Designing a minibinder against the phycoerythrin type III alpha subunit

The target is the phycoerythrin type III alpha subunit: MKSAVTTVITSADASGRFPTISDLESVKGSFDRAPARLEAAEKLAVYIDKFTADALDEVYGKGGYEQANKDKCARDIHHYLRLINYCLVTGGTGPLDEWGIAGMREVIRAQLLPTAAYIEAFIFIRDSIDVPGQMGQQAATEFKALLDYLINALA

The starting binder is: MSYDKMQEIGSKASDIVELIFELAEKAANSDNKEEYKKKMREQYKIVVDLLEENLKDYPEYVKSAKEDLKKLLDYFLKQ

Predicted complex (target, then binder):
């Protein structure tokens, strides 16, 4: 999903109708939630390497996946977390939609990558007790919403 | 900057977006469209100045927010 403003404009153009006040609530909400998003972006930038390492240690430490794939999976997870960081800063899901998700299916298909390992890693990061403690409750909510979006796109 | 101050800036920006929408509605329903469009441009400048002056530590956010607000303004000015 692109930014809230782009979404409103695109929908209004497609329908040929003037936006409603209800359409603008998402734009207004984006400004209201920016503090939480920027807090999440700051903390994610600090912890991105630790989140990546912990998730891959968990997923590949329990067995069931080839260890030869661990380093590539880690680099991919790190890349997607950087895209989430940009989404937090700018609002919406545009960076993920354009740069992450659009190419993801082709990479999986071409390289026989273990999609389940990626999903498990993102779920581990989302559900880690340390996430709320590291960034606060409202910031964690914004971060987890983007992780949910990505997890659902992979599923 | 404190979380409370950032919330105040966000709330003010949200209020200005709503005002721009109200002005756009009035322009759409008025023979005096240019008066309302002038006011929309003034409110756009106010919200941009607010963001630039208060969120200097977040230049990528400010840039993105200004671009989105400009898209919204340009869309409403064309109606």
């Amino acid at each position: 999903m692109k930014s809230a403003v782009t979404t409103v404009i695109t929908s209004a153009d497609a329908s040929g109708r003037f936006p409603t006040i209800s359409d603008l609530e998402s734009v207004k909400g984006s400004f209201d939630r920016a503090p939480a998003r920027l807090e999440a972006a700051e903390k994610l930038a600090v912890y991105i390497d630790k989140f990546t390492a912990d998730a891959l240690d968990e997923v590949y430490g329990k067995g069931g996946y080839e260890q030869a794939n661990k380093d590539k999976c880690a680099r991919d997870i790190h890349h997607y977390l950087r895209l989430i960081n940009y989404c937090l800063v700018t609002g919406g899901t545009g960076p993920l939609d354009e740069w992450g998700i659009a190419g993801m299916r082709e990479v999986i298909r071409a390289q026989l990558l273990p999609t389940a390992a990626y999903i498990e890693a993102f779920i581990f990061i989302r559900d880690s007790i340390d996430v709320p403690g590291q960034m606060g409750q409202q910031a964690a909510t914004e971060f987890k919403a983007l992780l949910d979006y990505l997890i659902n796109a992979l599923a | 900057m404190s979380y409370d101050k950032m919330q105040e800036i966000g709330s003010k920006a949200s209020d200005i977006v709503e005002l721009i929408f109200e002005l756009a509605e009035k322009a759409a329903n008025s023979d005096n469209k240019e008066e309302y469009k002038k006011k929309m441009r003034e409110q756009y400048k106010i919200v941009v100045d607010l963001l630039e002056e208060n969120l200097k530590d977040y230049p990528e956010y400010v840039k993105s927010a200004k671009e989105d607000l400009k898209k919204l303004l340009d869309y409403f000015l064309k109606q």

None of these binders has been made or tested, so every structure and outcome here is a computed prediction.

What happens when the binder takes Glu25Leu/Tyr58Gly, in helix 1 and a loop respectively?

Prediction: The mutant scores far below its parent, the starting design. Leu25 touches target Phe18 just as the glutamate does. In the loop, however, Tyr58 lies against target Leu38 and Glu42 and hydrogen bonds to the latter, while glycine makes no steady contact. Losing that ring and its hydroxyl is the likelier cause.

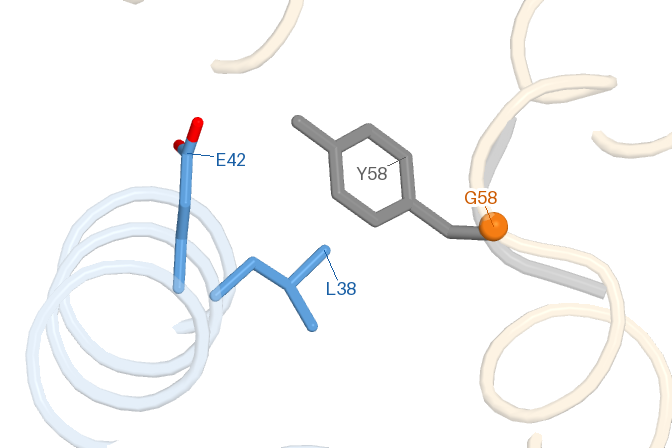
Tyr58Gly beside target Leu38 and Glu42, with the old side chain in gray, the new residue in orange and the target in blue. Dashes in these pictures mark polar contacts in a single prediction; only those that persist from model to model count as bonds in the text.

How does Glu18His/Tyr61Met, in helices 1 and 3, compare?

Prediction: It scores below the parent. Histidine trades the binder's salt bridge with target Lys28 for a hydrogen bond. Met61 keeps the tyrosine's contacts with target Leu38 and Val89 but misses Ala34. Either the lost charge pair or the narrower side chain could be responsible.

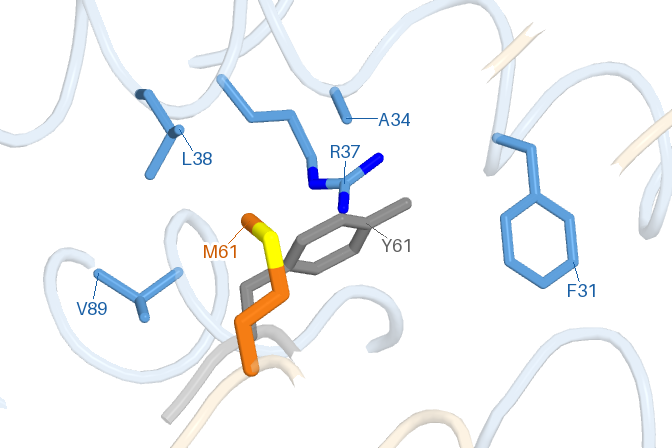
Tyr61Met among target Ala34, Leu38 and Val89.

What about Tyr58Thr/Asp68Gly, in the loop and helix 3?

Prediction: This pair also scores below the parent. Threonine still meets target Leu38 but falls short of Glu42. Asp68 hydrogen bonds to target Ser3 and rests against Val5, whereas glycine only grazes them. Both substitutions remove contact surface, and glycine may loosen the helix too.

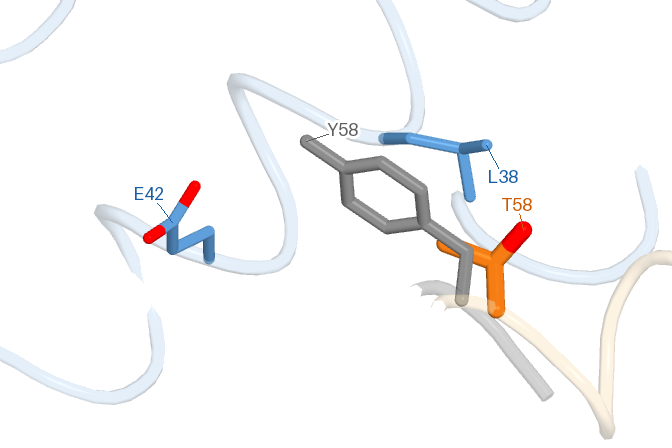
Tyr58Thr with target Leu38 and Glu42.

How does helix 3 respond to Ser64Pro/Asp68Ser?

Prediction: The result scores far below the parent. Pro64 stays against target Thr90 and Ser68 against target Val5, although the hydrogen bond to target Ser3 goes. Such modest changes hardly explain so large a drop. Proline, which cannot donate a backbone hydrogen bond, may be disturbing the helix.

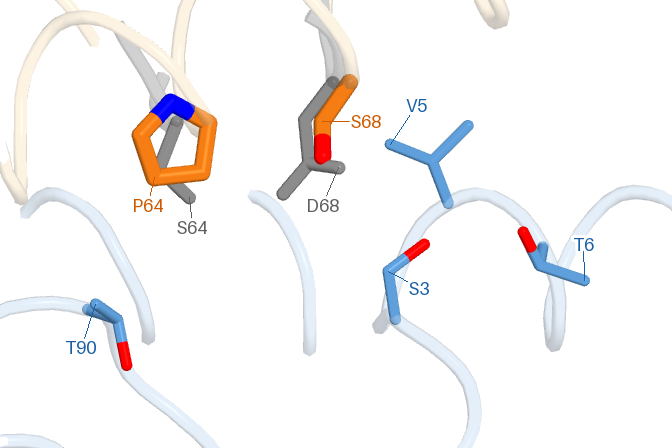
Ser64Pro/Asp68Ser near target Ser3, Val5 and Thr90.

What does Glu18Tyr/Tyr58Gly do in helix 1 and the loop?

Prediction: The mutant scores below the parent. Tyr18 remains against target Ile21 and Lys28, but a neutral ring cannot form the salt bridge. Gly58 again lets go of target Leu38 and Glu42. Both losses plausibly contribute.

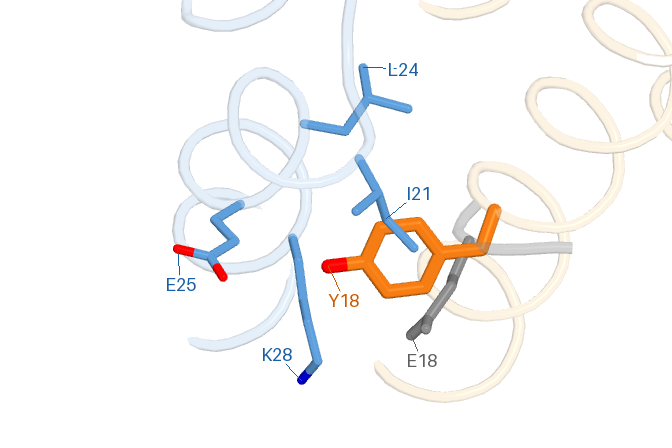
Glu18Tyr beside target Ile21 and Lys28.

What comes of Tyr3Phe/Ala28Tyr, at opposite ends of helix 1?

Prediction: It scores above the parent, and both substitutions are carried forward. Phe3 gives up a hydrogen bond to target Gln138 but still touches it, keeps target Pro35 and Ala36, and adds Glu39. Binder Gln7 now bonds to that glutamine instead. Tyr28 reaches target Phe18, where alanine has no steady contact. Extra aromatic packing at either end may explain the gain.

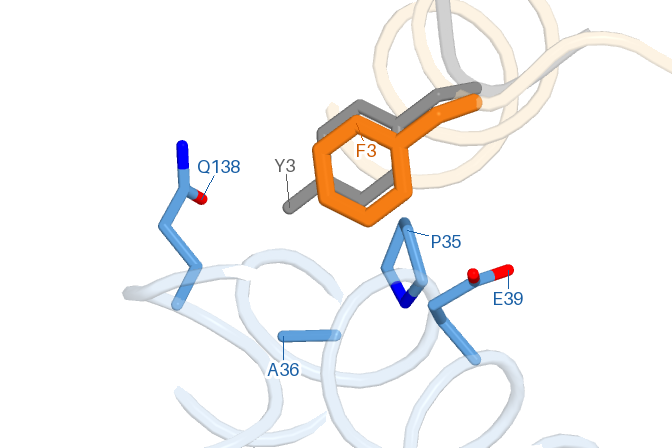
Tyr3Phe with target Pro35, Ala36, Glu39 and Gln138.

What if Gln7Asn/Glu18Asp shortens two side chains in helix 1?

Prediction: The mutant scores below the new parent. Asn7 touches target Pro35 but loses the hydrogen bond to Gln138. Asp18 preserves the salt bridge with target Lys28 while losing Ile21. Since the functional groups are unchanged, reach seems to matter at one or both positions.

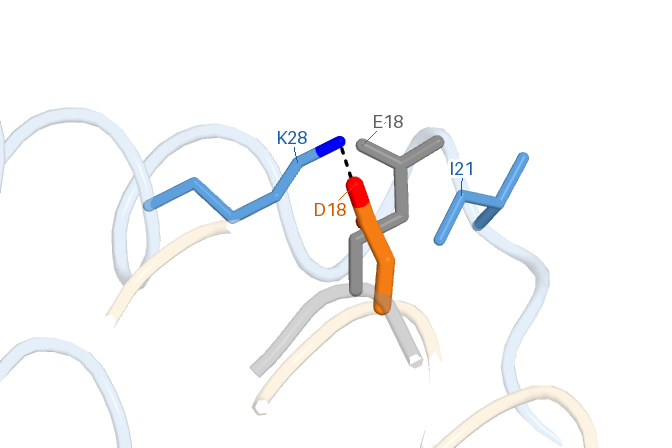
Glu18Asp with target Ile21 and Lys28.

Where does Ser14Gln/Ser64Gly, in helices 1 and 3, land?

Prediction: It scores far below the parent. Gln14 keeps the serine's hydrogen bond to target Asp32 and adds a contact with Phe31, but binder Val17 loses its own contact with that ring. Gly64 no longer holds target Thr90. Crowding by the glutamine, a more flexible helix 3, or both could account for the fall.

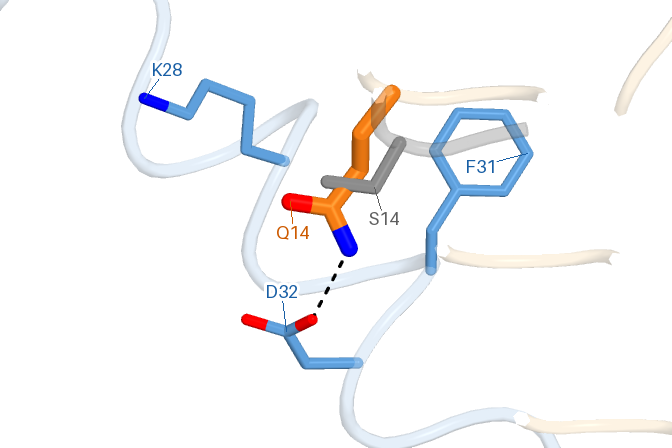
Ser14Gln among target Lys28, Phe31 and Asp32.

How does Glu25Tyr/Leu69Thr fare in the same two helices?

Prediction: It scores about level with the parent, and neither substitution is kept. Tyr25 meets target Phe18 as glutamate does, while Thr69 only brushes target Phe31, which leucine sits against. These positions may be tolerant, or a gain and a loss may cancel.

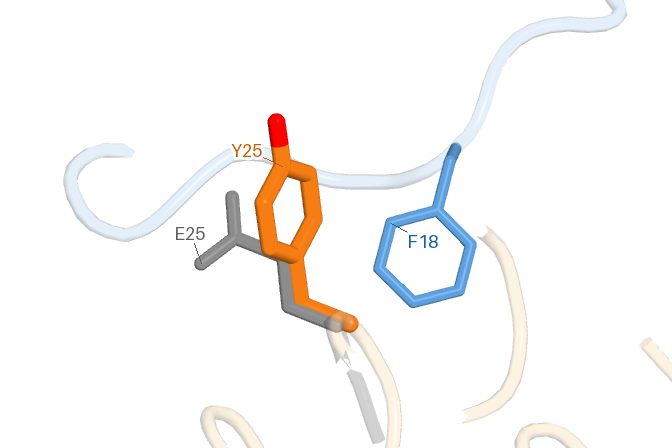
Glu25Tyr next to target Phe18.

What is the effect of Gly10Ser/Tyr75Phe, in helices 1 and 3?

Prediction: This mutant scores above the parent and replaces it. Ser10 settles against target Pro35, where glycine only skims Phe31 and Asp32. Phe75 retains target Ile9 and Pro19 and picks up Ala12. Serine may steady the helix, and a ring without a hydroxyl may suit that nonpolar patch. The binder's contacts with target Gln138 disappear, suggesting they are dispensable.

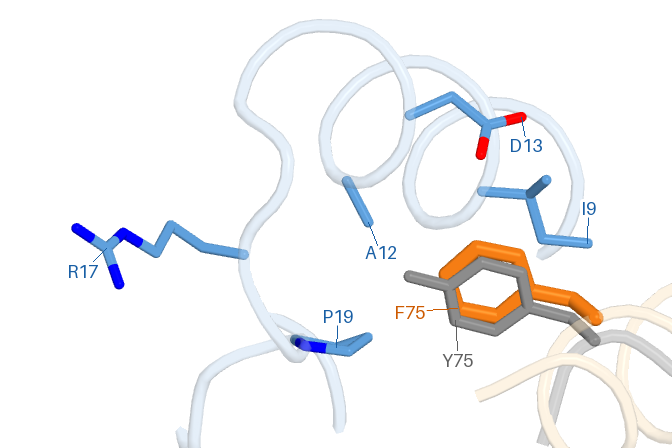
Tyr75Phe near target Ile9, Ala12 and Pro19.

What about Leu55Phe/Asp68Leu/Lys71Leu/Lys78Arg, spanning the loop and helix 3?

Prediction: The combination scores above the parent, and all four substitutions carry forward. Phe55 gains a contact with target Leu38. Leu68 gives up the hydrogen bond to target Ser3 and nestles among Met1, Lys2, Val5, Val27 and Phe31. Leu71 lies against target Val5 and Ile9, where lysine makes only glancing contact. Position 78 has no steady contact before or after. Better coverage of hydrophobic surface is the likely benefit, though no single substitution can take the credit.

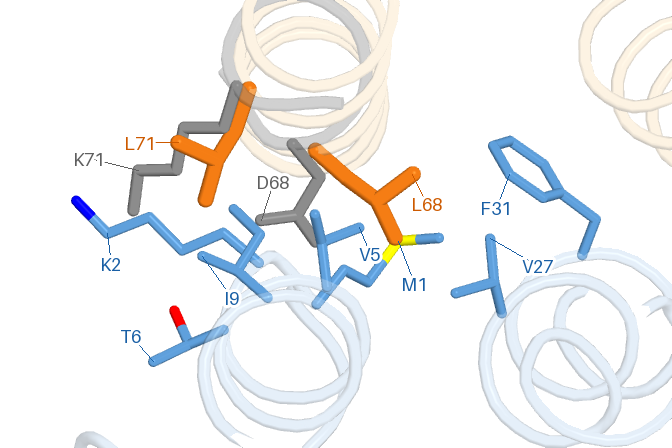
Asp68Leu/Lys71Leu with target Met1, Val5, Ile9, Val27 and Phe31.

How does the binder take Ala13Ile/Tyr61Pro/Leu69Phe/Phe75Tyr, one substitution in helix 1 and three in helix 3?

Prediction: It scores far below the parent. Pro61 keeps target Leu38 and Val89 but loses Met1 and Ala34. Despite its size, Ile13 makes less contact with target Phe31 than alanine does. Phe69 still meets that ring, and Tyr75 still covers target Ile9 and Pro19. Proline is a natural suspect, although added bulk around target Phe31 could also shift the fit.

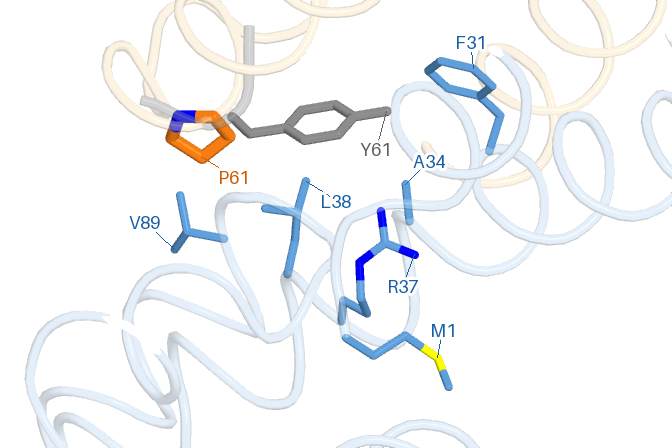
Tyr61Pro among target Met1, Ala34, Leu38 and Val89.

What does Glu67Lys/Leu72Tyr do within helix 3?

Prediction: The pair scores below the parent. Lys67 loses a faint contact with target Lys2, whose charge it now shares. Tyr72 keeps target Val5 and Leu24 and adds Val27. Elsewhere, binder Tyr61 loses target Met1 and Val89, and binder Ser64 loses its hydrogen bond to the target Met1 backbone. The larger ring may be nudging the helix out of place.

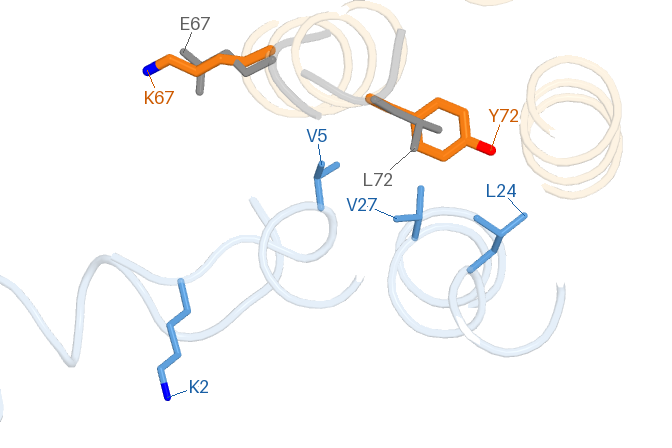
Glu67Lys/Leu72Tyr with target Lys2, Val5, Leu24 and Val27.

What follows from Tyr28Pro/Phe75Ala, late in helices 1 and 3?

Prediction: The mutant scores far below the parent. Pro28 has no steady hold on target Phe18, and Ala75 keeps target Pro19 but loses Ile9. Binder Phe21 also parts from target Phe18 and Pro19. A new salt bridge from binder Arg78 to target Asp13 apparently cannot offset the missing rings and any strain from proline.

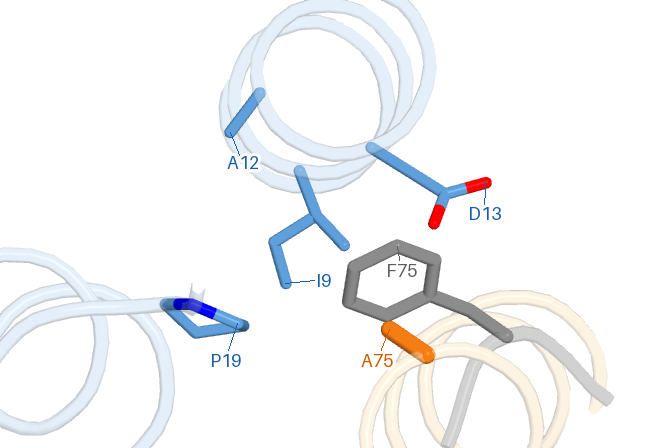
Phe75Ala near target Ile9, Asp13 and Pro19.

How does Tyr58Ile/Phe76Tyr, in the loop and helix 3, turn out?

Prediction: It scores far below the parent. Like threonine earlier, Ile58 touches target Leu38 but offers nothing to Glu42. Tyr76 meets target Pro19 in place of Phe18 and Leu24, perhaps because its hydroxyl fits poorly between those nonpolar side chains. Either change could be costly.

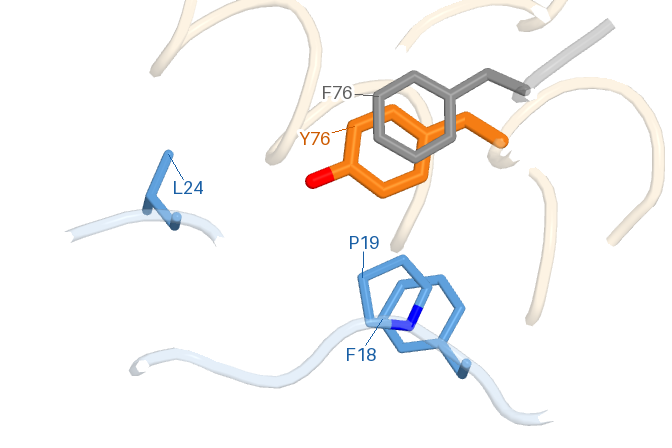
Phe76Tyr with target Phe18, Pro19 and Leu24.

What happens with Ala24Gly/Ser64Ala, in helices 1 and 3?

Prediction: This mutant scores below the parent. Position 24 only grazes target Phe18 either way. Ser64 hydrogen bonds to the backbone of target Met1 and Thr90, whereas alanine merely touches Thr90. The missing hydroxyl is a plausible cause, though glycine may also weaken helix 1.

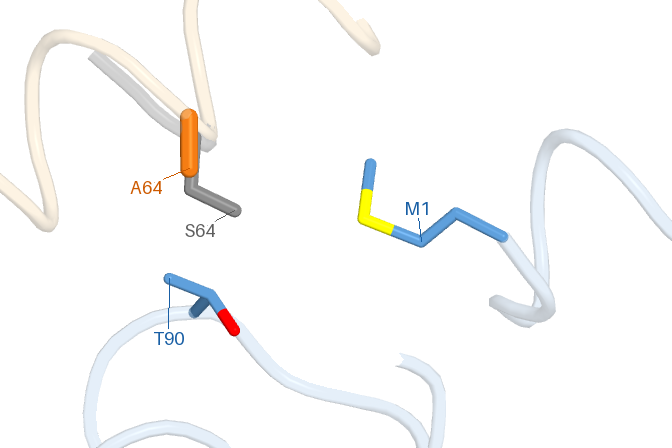
Ser64Ala beside target Met1 and Thr90.

Where does Gln7Met/Ala65Val, again in helices 1 and 3, stand?

Prediction: It scores far below the parent. Met7 touches target Pro35 as glutamine does. Ala65 fits against target Met1 and Phe31, but valine keeps only Phe31, and binder Ser14 loses its hydrogen bond to target Asp32. A branched side chain may be too bulky at position 65, although its effect is not isolated.

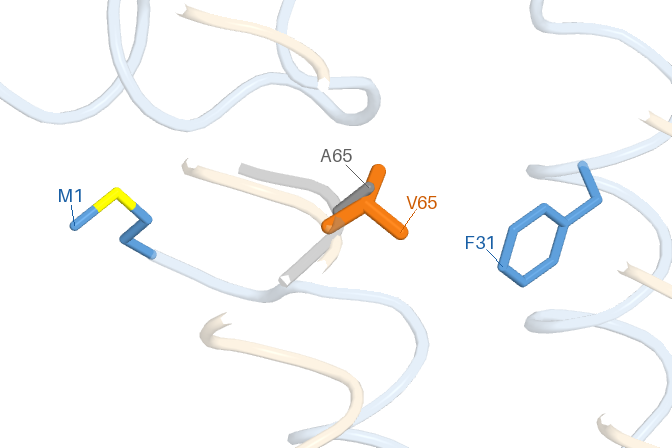
Ala65Val with target Met1 and Phe31.

What does Ala24Pro/Phe75Leu do to those helices?

Prediction: The mutant scores far below the parent. Pro24 loses alanine's faint contact with target Phe18 and may distort helix 1. Leu75 meets target Asp13 and Pro19 but leaves Ile9. As in the Ala75 mutant, binder Phe21 loses target Phe18 and Pro19. Both mutants also put proline in helix 1, so the missing ring cannot be blamed alone.

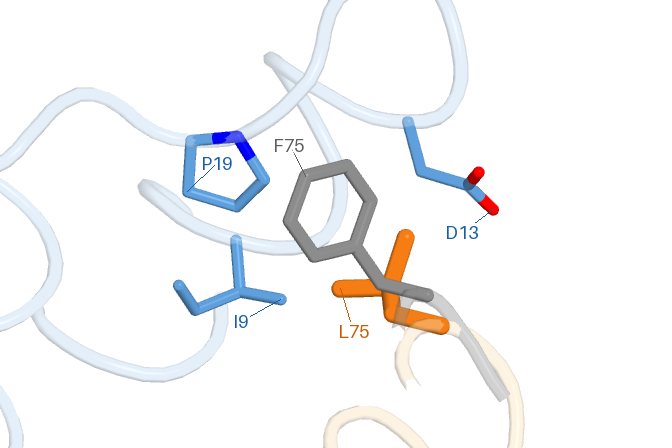
Phe75Leu near target Ile9, Asp13 and Pro19, with the old binder laid onto the new pose.

The best design carries Tyr3Phe/Gly10Ser/Ala28Tyr/Leu55Phe/Asp68Leu/Lys71Leu/Tyr75Phe/Lys78Arg. It scores far above the start, and its interface is predicted with confidence.

Its sequence is: MSFDKMQEISSKASDIVELIFELAEKAYNSDNKEEYKKKMREQYKIVVDLLEENFKDYPEYVKSAKELLKLLLDFFLRQ

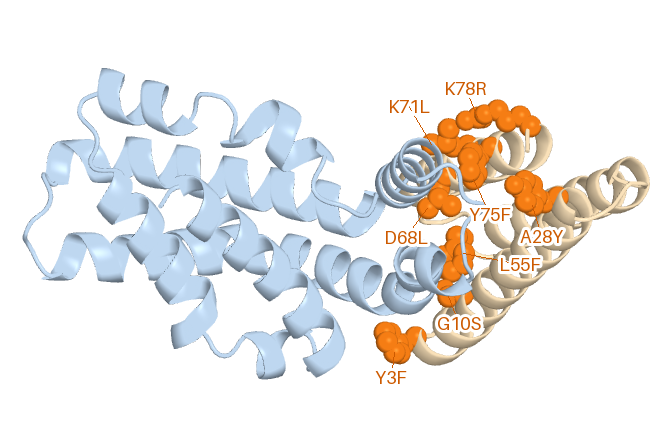
The final complex, with the target in pale blue, the binder in pale orange and side chains that differ from the start as orange spheres.

The predictions favor a binder that covers this target's nonpolar patches with two helices and a loop. On helix 1, that means Phe3 and Met6 near target Pro35, with Ser10 alongside, and aromatic rings at 21 and 28 against target Phe18. On helix 3, it means leucines at 68, 71 and 72 around target Val5, and phenylalanines at 75 and 76 over target Ile9, Phe18, Pro19 and Leu24. Binder Phe55, Tyr58 and Tyr61 gather around target Leu38. Because the substitutions come in groups, each position's preference is an inference.

The predictions also favor keeping a few well-placed polar groups: binder Glu18 for target Lys28, the binder Tyr58 hydroxyl for target Glu42, and binder serines at 14 and 64 for target Asp32 and the target backbone. They argue against proline or glycine in the helices, extra bulk at binder positions 13, 65 and 72, and trimming the rings at 28, 58, 61 and 75.